Antibody Fv variants against a bacterial acylphosphatase

The target was a bacterial acylphosphatase, a small enzyme that hydrolyzes acyl phosphates.

Target sequence: MRQSAGQPADAAGGGGAAGRSRTVRAVVSGRVQGVGFRYFCQQEASALGLVGSVSNLDDGTVEVLAQGPSDDVSRLIAWLYRGPRWAEVDDVLVEERAPGCLSGTTFEVAR

Starting Fv: VH: QVQLVQSGAEVKKPGSSVKVSCKASGYSSTLRAVSWVRQAPGQGLEWIGGINTRKDETNYNAKFQGRVTITVDKSTTTAYMELSSLRSEDTAVYFCARNGFKDGKFAMYVWGQGTTVTVSS VL: DIQMTQSPSSLSASVGDRVTITCKASQSVFNFLAWYQQKPGKAPKFLIYAASNLDSGVPDRFSGSGSGTDFTLTISSLQPEDFATYFCQQMLYDVDTFGQGTKLEIK

Co-folded model of the target and the binder:
Amino acid sequence: MRQSAGQPADAAGGGGAAGRSRTVRAVVSGRVQGVGFRYFCQQEASALGLVGSVSNLDDGTVEVLAQGPSDDVSRLIAWLYRGPRWAEVDDVLVEERAPGCLSGTTFEVAR
Amino acid sequence: QVQLVQSGAEVKKPGSSVKVSCKASGYSSTLRAVSWVRQAPGQGLEWIGGINTRKDETNYNAKFQGRVTITVDKSTTTAYMELSSLRSEDTAVYFCARNGFKDGKFAMYVWGQGTTVTVSS
Amino acid sequence: DIQMTQSPSSLSASVGDRVTITCKASQSVFNFLAWYQQKPGKAPKFLIYAASNLDSGVPDRFSGSGSGTDFTLTISSLQPEDFATYFCQQMLYDVDTFGQGTKLEIK
Repeated sequence: MRQSAGQPADAAGGGGAAGRSRTVRAVVSGRVQGVGFRYFCQQEASALGLVGSVSNLDDGTVEVLAQGPSDDVSRLIAWLYRGPRWAEVDDVLVEERAPGCLSGTTFEVAR
Repeated sequence: QVQLVQSGAEVKKPGSSVKVSCKASGYSSTLRAVSWVRQAPGQGLEWIGGINTRKDETNYNAKFQGRVTITVDKSTTTAYMELSSLRSEDTAVYFCARNGFKDGKFAMYVWGQGTTVTVSS
Repeated sequence: DIQMTQSPSSLSASVGDRVTITCKASQSVFNFLAWYQQKPGKAPKFLIYAASNLDSGVPDRFSGSGSGTDFTLTISSLQPEDFATYFCQQMLYDVDTFGQGTKLEIK
């Protein structure tokens, strides 16, 4: 959704396209594996119309790659801080990626 | 090793309420995940609800919605289940269980000894 | 709500028998399934988590298998102390659900 012109709170140096497209890598730490995180992340991201993937990493974290309208990516990030029912999220480390760099049309559980 | 000790048996009249306690020894101030389960005489296990205190979320079995309240007192590491408007069908043993993780996987880890609640006129 | 259906509801078996108890979910629970043993007058005892992992101290004659909707608890050589009721439980969704139980009786 379009933001108000001239109010740059969301105009940071990301490479957003029209509709402020955004691509992120988020690494979620805490008690986040073994709680259905990937499944519920897929449900949330798909409901937001985002593309990308979610994976368990060997260090116990969850990696999320997400692409879509900036406001919807921000909503997914907000959800990642809460997680599913039994998750205990300590932190979400967000890294910006080149807009449009994910080529898929769906949001998938990768590993 | 964590232990859960529940309050003693109760005899109640229909229409009253009961509040069962479940105290965890060695439990941290983040008494994170407690479930309540009941078992009527000769019957199976019936999940009542649970609480995740870090997220301030309570989930209830719809059968009990509106009659049950689950809370945790972090200062005493004690969980509570209060069931109101009691009926004879609520006669059961009530268990608390601490949900936790084992080997990075979610599990219902430790059960209390059970509290017998008898509802009779 | 997701339903968990156990089969059989009861069975009788002899010491040394191989016993298989099944649990079926009405929709996928992936591997978020636990098994419990309950003896009369006692609290349930946790046996198996994540469908196939034995809790500490559980004898290795117990095993669990399955994922998705179909799960099995197996006792490879039944012992007299295994007389009990066995429950499966899913804990993936917002509401936990137990199977109705399987009563195992020793002949």

Residues are numbered sequentially along each chain, not by an antibody scheme, and binder residues are marked VH or VL. The site on the target comprised a loop carrying Arg31, Gly34, Val35 and Gly36, the helical residues Tyr39, Phe40 and Arg82, and a second loop from Gly83 to Glu88 that includes Arg85 and Trp86. Nothing was measured at the bench: every structure and outcome was a computed prediction. Each candidate was built on and compared with the template, meaning the best design so far.

Candidate 1. VL D94E lengthened a CDR-L3 aspartate whose backbone hydrogen-bonded to target Arg85. Predicted affinity following the swap turned out about the same, and the template stayed. The glutamate kept that bond, probably because a main-chain contact depends little on side-chain length.

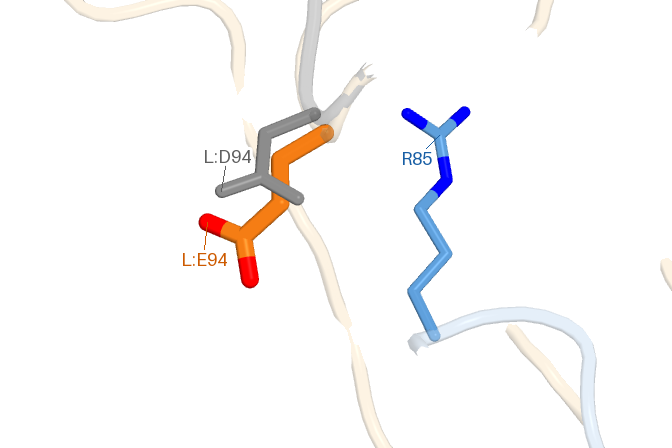
VL D94E beside target Arg85, with the old side chain gray, the new one orange and the target blue. Only one of the repeated predictions is pictured each time, with dashes for its possible hydrogen bonds; the discussion ignores those that don't recur across predictions.

Candidate 2. VH R54I replaced a CDR-H2 arginine that lay against target Glu88 and formed a salt bridge with Asp90. Here the swap kept modelled binding steady and was not carried forward. Isoleucine still rested on Glu88 but gave up the salt bridge, suggesting that this charge pair contributed little.

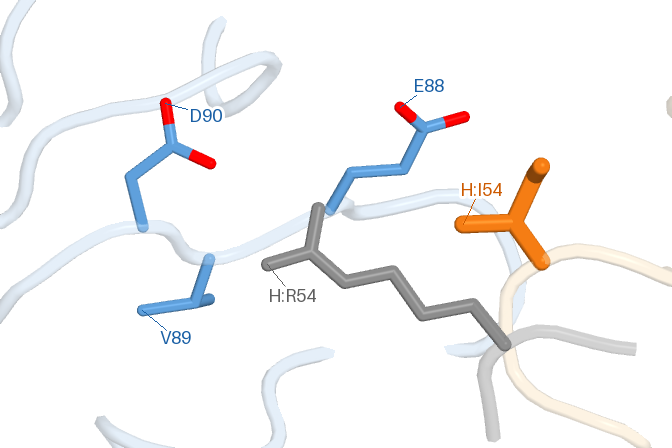
VH R54I with target Glu88, Val89 and Asp90.

Candidate 3. VH R54S + VH N99D changed the same arginine and a CDR-H3 asparagine that grazed target Trp86. In summary, the pair was a large predicted setback. No reliable pose emerged, so contacts could not explain it. Lost packing at VH position 54 or a new charge beside Trp86 might have been responsible, but neither swap was tried alone.

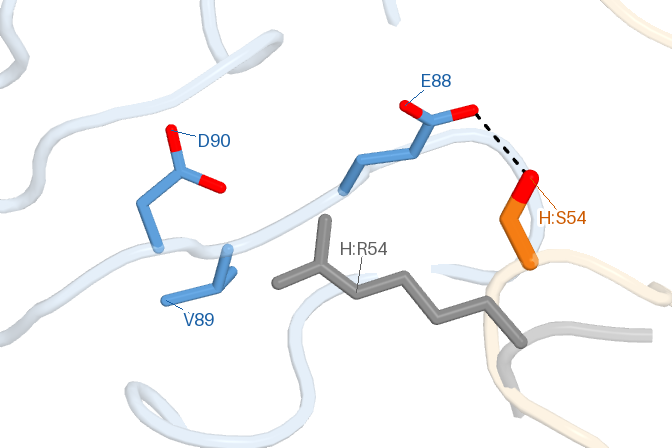
VH R54S with target Glu88, Val89 and Asp90.

Candidate 4. VL F30L put leucine in place of a CDR-L1 phenylalanine that leaned on target Tyr39. The swap was evaluated for its computed effect on binding, and the call was favorable, making this the template. Leucine kept the contact, while VL Tyr93 gained both packing and a hydrogen bond with Tyr39. The smaller hydrophobic side chain may have let the two light-chain loops settle around that ring.

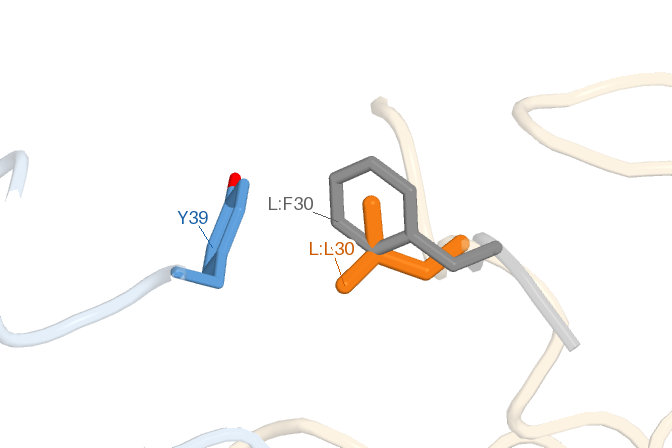
VL F30L next to target Tyr39.

Candidate 5. VH F101W enlarged a CDR-H3 ring that sat against target Arg31 and Val35. Expected affinity afterward was essentially unchanged, and the template stood. Tryptophan held both contacts and reached Glu88, while VH Asn52 gained a hydrogen bond to the backbone of target Ala87 and VH Lys55 lost its own. The site apparently had room for a bigger ring without rewarding it.

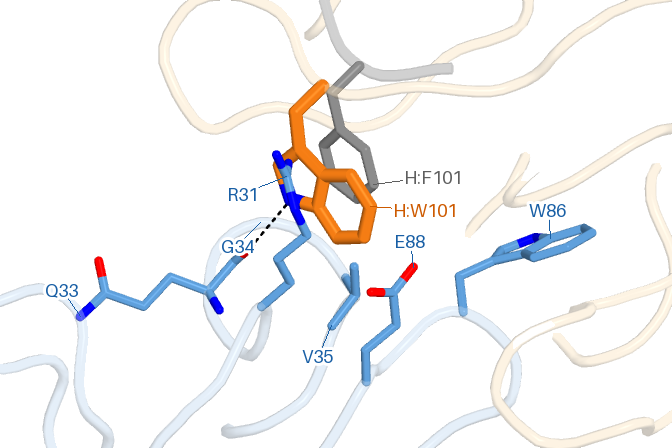
VH F101W among target Arg31, Val35, Trp86 and Glu88.

Candidate 6. VH R32K + VL Y93R altered both chains. The CDR-H1 arginine had formed a salt bridge with target Glu88, close to the like charge of Arg31. The CDR-L3 tyrosine had covered target Tyr39 and Phe40, hydrogen-bonding to Tyr39 and, through its backbone, to Arg85. Here the swaps lowered predicted binding and were dropped. VH Lys32 only brushed Glu88, and VL Arg93 kept the Tyr39 and Arg85 contacts but lost Phe40. The missing salt bridge, the missing aromatic packing or both could account for the decline.

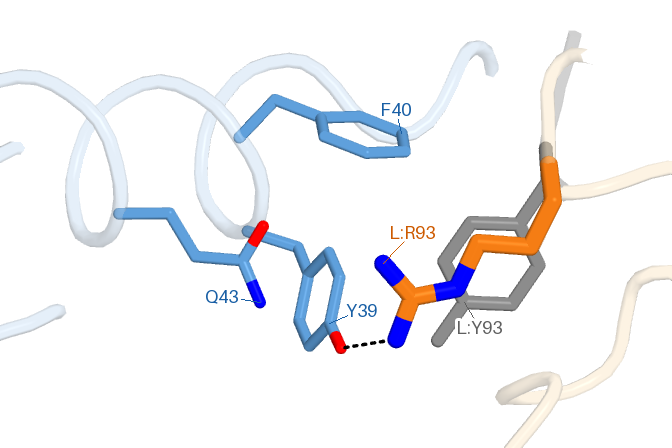
VL Y93R with target Tyr39, Phe40 and Gln43.

Candidate 7. VH K55W + VL D94E combined the earlier swap beside target Arg85 with a change in CDR-H2. There the lysine had hydrogen-bonded to the target backbone at Arg82, Pro84, Arg85 and Ala87, and lain against Ala87 and Glu88. The prediction amounted to a setback. Tryptophan merely rested on Arg82, while VL Glu94 touched target Arg2 and Arg85. Gains elsewhere, including a salt bridge from VH Glu57 to target Arg82, did not compensate. Since VL D94E alone had been neutral, the likelier cause was removal of the lysine, whose amino group suits backbone carbonyls.

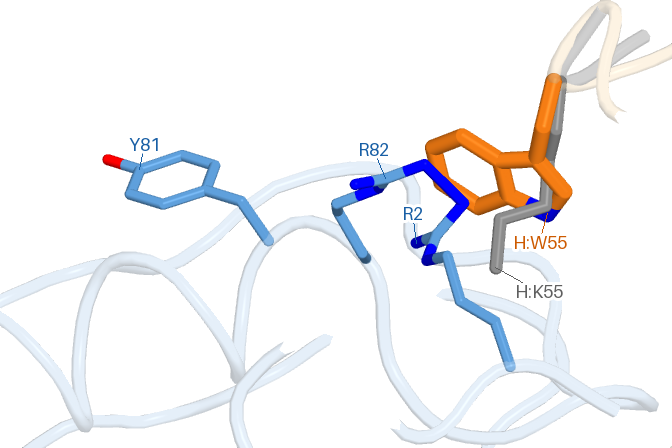
VH K55W with target Arg2, Tyr81 and Arg82, the old binder laid onto the new pose.

Candidate 8. VL D94E was applied alone to the current template, where the aspartate's backbone still bonded to target Arg85. Its modelled effect on binding was judged neutral, and it was not kept. The backbone bond persisted, and the salt bridge between VH Glu57 and target Arg82 appeared again without evident benefit. This pointed further to VH K55W as the problem in candidate 7.

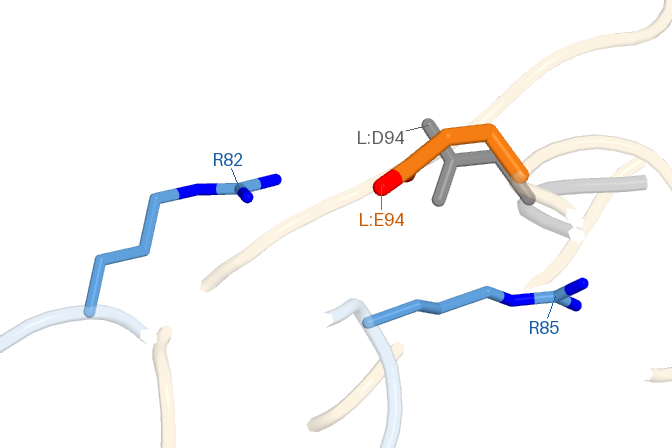
VL D94E with target Arg82 and Arg85.

Candidate 9. VH R54Y replaced the arginine that, in this template, lay on target Glu88 and paired with the charges of Glu88 and Asp90. Predicted affinity turned out much the same, leaving the template in place. Tyrosine stayed against Glu88 and hydrogen-bonded to Asp90 and the Val89 backbone, while VH Lys55 lost its bond to target Ala87. As with isoleucine, a bulky uncharged residue seemed sufficient.

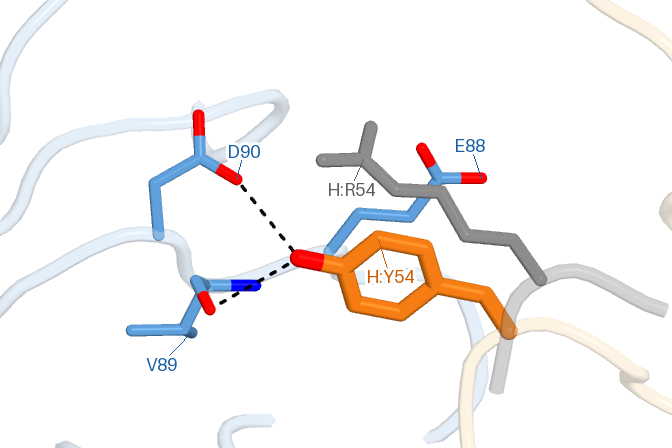
VH R54Y with target Glu88, Val89 and Asp90.

Candidate 10. VH D103G removed a CDR-H3 side chain that had no lasting contact with the target. Here computed binding held steady, and the swap was not adopted. Glycine made no stable contact either, consistent with a position outside the interface.

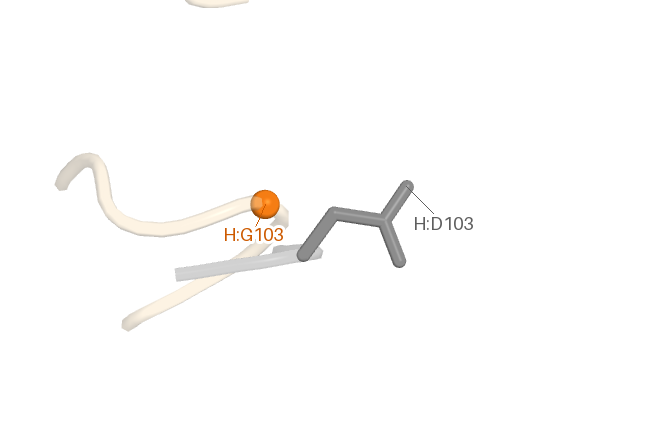
VH D103G, with no target residue near enough to draw.

Candidate 11. VH D103G + VH F106H repeated that swap and replaced a CDR-H3 phenylalanine lying against target Trp86. The predicted result was a neutral change, so the template remained. Histidine still met Trp86, VH Gly103 made no regular contact, and VH Arg54 lost its salt bridge to target Asp90. A smaller, more polar ring appeared able to serve at VH position 106.

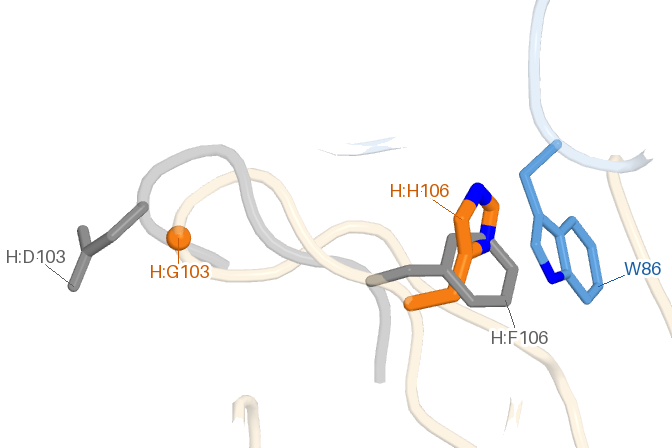
VH F106H + VH D103G, with target Trp86.

Candidate 12. VH K55E + VL L92M reversed the charge of the lysine bonded to the target backbone and changed a CDR-L3 leucine touching target Tyr39 and Phe40. The pair was evaluated for predicted binding, and the call was strongly unfavorable. Methionine kept both aromatic neighbors, but glutamate found no stable partner. The pose shifted, separating VH Ala33 from target Trp86 and bringing VH Arg54 near the like charge of target Arg82. Repulsion between the new carboxylate and the loop's carbonyls was a plausible cause, although the swaps were not separated.

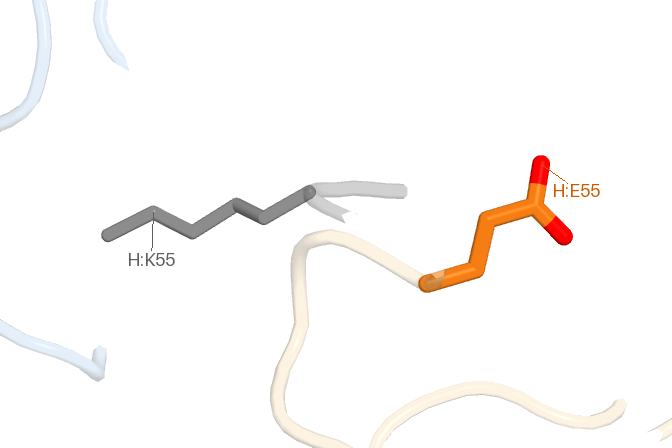
VH K55E, the old binder laid onto the new pose, with no target residue near enough to draw.

Candidate 13. VH F101Y + VH Y109D added a hydroxyl to the ring on target Arg31 and Val35 and replaced a CDR-H3 tyrosine lacking persistent target contact. Predicted affinity following the swaps turned out higher, and both entered the template. VH Tyr101 lay against Arg31 and Trp86 and hydrogen-bonded to Glu88, while VH Asp109 had no regular partner. VH Phe106 gained target Val35 and VL Met91 gained Trp86, though contacts with target Asp90, Gly34 and Arg85 were lost elsewhere. The hydroxyl offered the more visible explanation, but an indirect effect of VH Asp109 on loop shape could not be excluded.

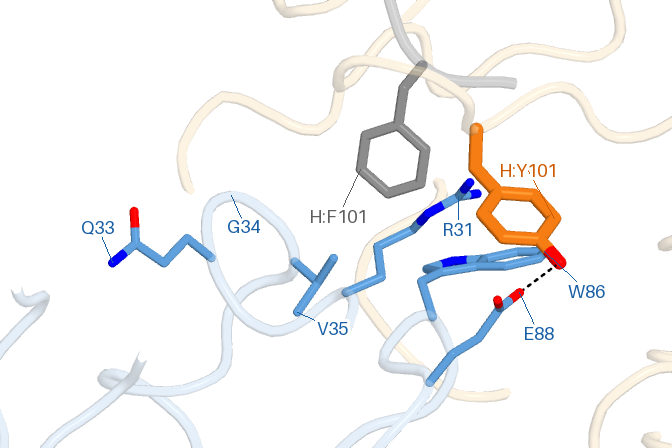
VH F101Y among target Arg31, Val35, Trp86 and Glu88.

Candidate 14. VL L30K put a charge where leucine rested on target Tyr39. Here the swap sharply lowered modelled binding and was discarded. Lysine still touched Tyr39, but VH Tyr101 lost target Trp86 and Glu88, bonding instead to the Gln33 backbone, and VL Met91 also left Trp86. This position seemed to need a nonpolar residue, with the charge perhaps unsettling the wider interface.

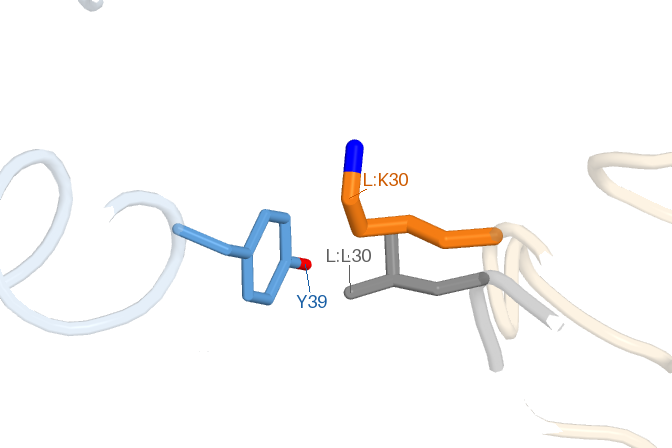
VL L30K next to target Tyr39.

Candidate 15. VL F32H changed a CDR-L1 phenylalanine that covered target Val35 and Gly36. In sum, this was a predicted setback, and the template stayed. Histidine reached only Val35, and VH Tyr101 again lost target Trp86 and Glu88. Glycine leaves the backbone exposed, and the larger nonpolar ring probably covered that flat patch better.

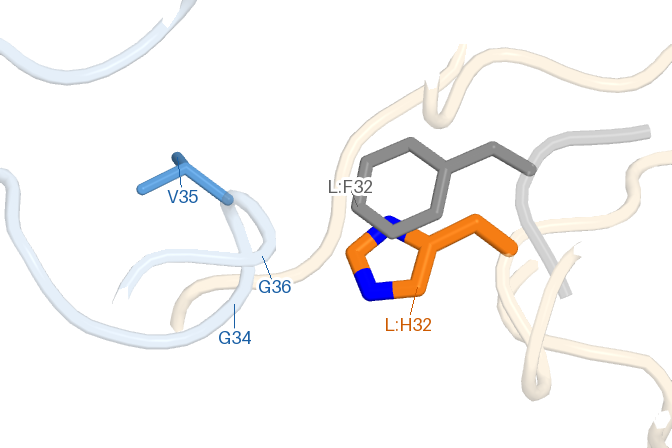
VL F32H with target Gly34, Val35 and Gly36.

Candidate 16. VL M91Y replaced a CDR-L3 methionine that pressed against target Trp86 and hydrogen-bonded to it through its own backbone. The computed effect on binding was judged favorable, and this became the template. Tyrosine retained the backbone bond without the packing, while VH Phe106 gained contact with target Arg31. The ring may have helped position CDR-H3, but its own contacts did not explain the gain.

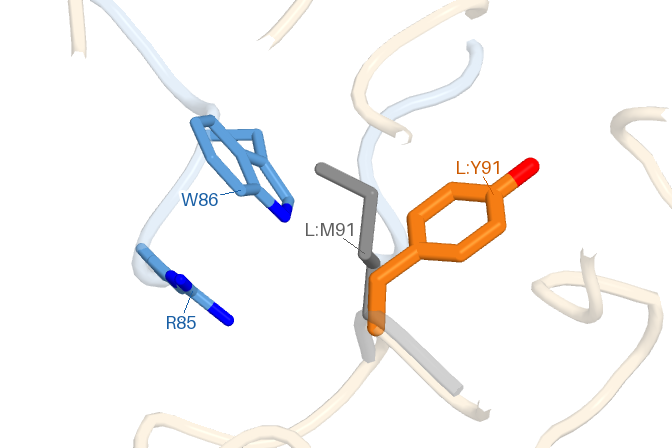
VL M91Y with target Arg85 and Trp86.

Candidate 16 was the best design overall, carrying VH F101Y + VH Y109D + VL F30L + VL M91Y. It ranked far above the start in predicted binding, and its interface was modelled with confidence.

Final Fv: VH: QVQLVQSGAEVKKPGSSVKVSCKASGYSSTLRAVSWVRQAPGQGLEWIGGINTRKDETNYNAKFQGRVTITVDKSTTTAYMELSSLRSEDTAVYFCARNGYKDGKFAMDVWGQGTTVTVSS VL: DIQMTQSPSSLSASVGDRVTITCKASQSVLNFLAWYQQKPGKAPKFLIYAASNLDSGVPDRFSGSGSGTDFTLTISSLQPEDFATYFCQQYLYDVDTFGQGTKLEIK

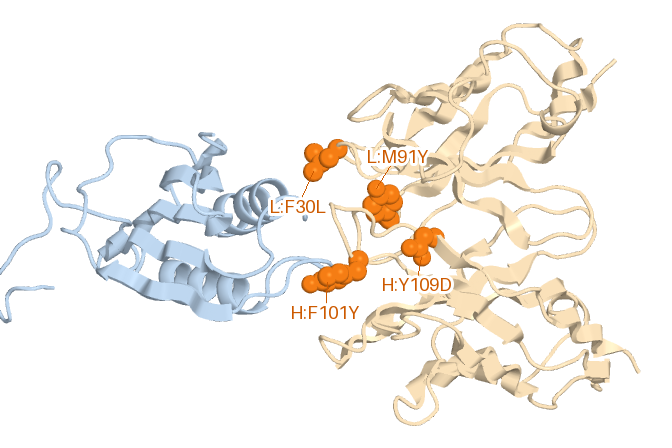
The whole final complex, with the target pale blue, the binder pale orange and the side chains that differ from the start as orange spheres.

Against this target, the predictions favored nonpolar and aromatic side chains around Tyr39 and Phe40, supplied by VL Leu30, VL Leu92 and VL Tyr93, with VL Phe32 covering Val35 and Gly36. They favored surrounding target Trp86 with VH Ala33, VH Asn99 and a ring at VH position 106, alongside a backbone hydrogen bond from VL position 91, where tyrosine outranked methionine. An aromatic residue at VH position 101 suited target Arg31, although the tyrosine's bond to Glu88 was not among the final contacts. On the polar side, the favored design placed VH Lys55 against the target backbone at Pro84, Arg85 and Ala87, and paired target Arg85 with VL Asp96, which was never varied.

The predictions were largely indifferent to isoleucine or tyrosine at VH position 54, glycine at VH position 103 and glutamate at VL position 94. They argued against lysine at VL position 30, histidine at VL position 32 and, by inference from paired swaps, a bulky aromatic or acidic replacement for VH Lys55. They also disfavored VH R54S + VH N99D and VH R32K + VL Y93R, without showing which member of each pair mattered.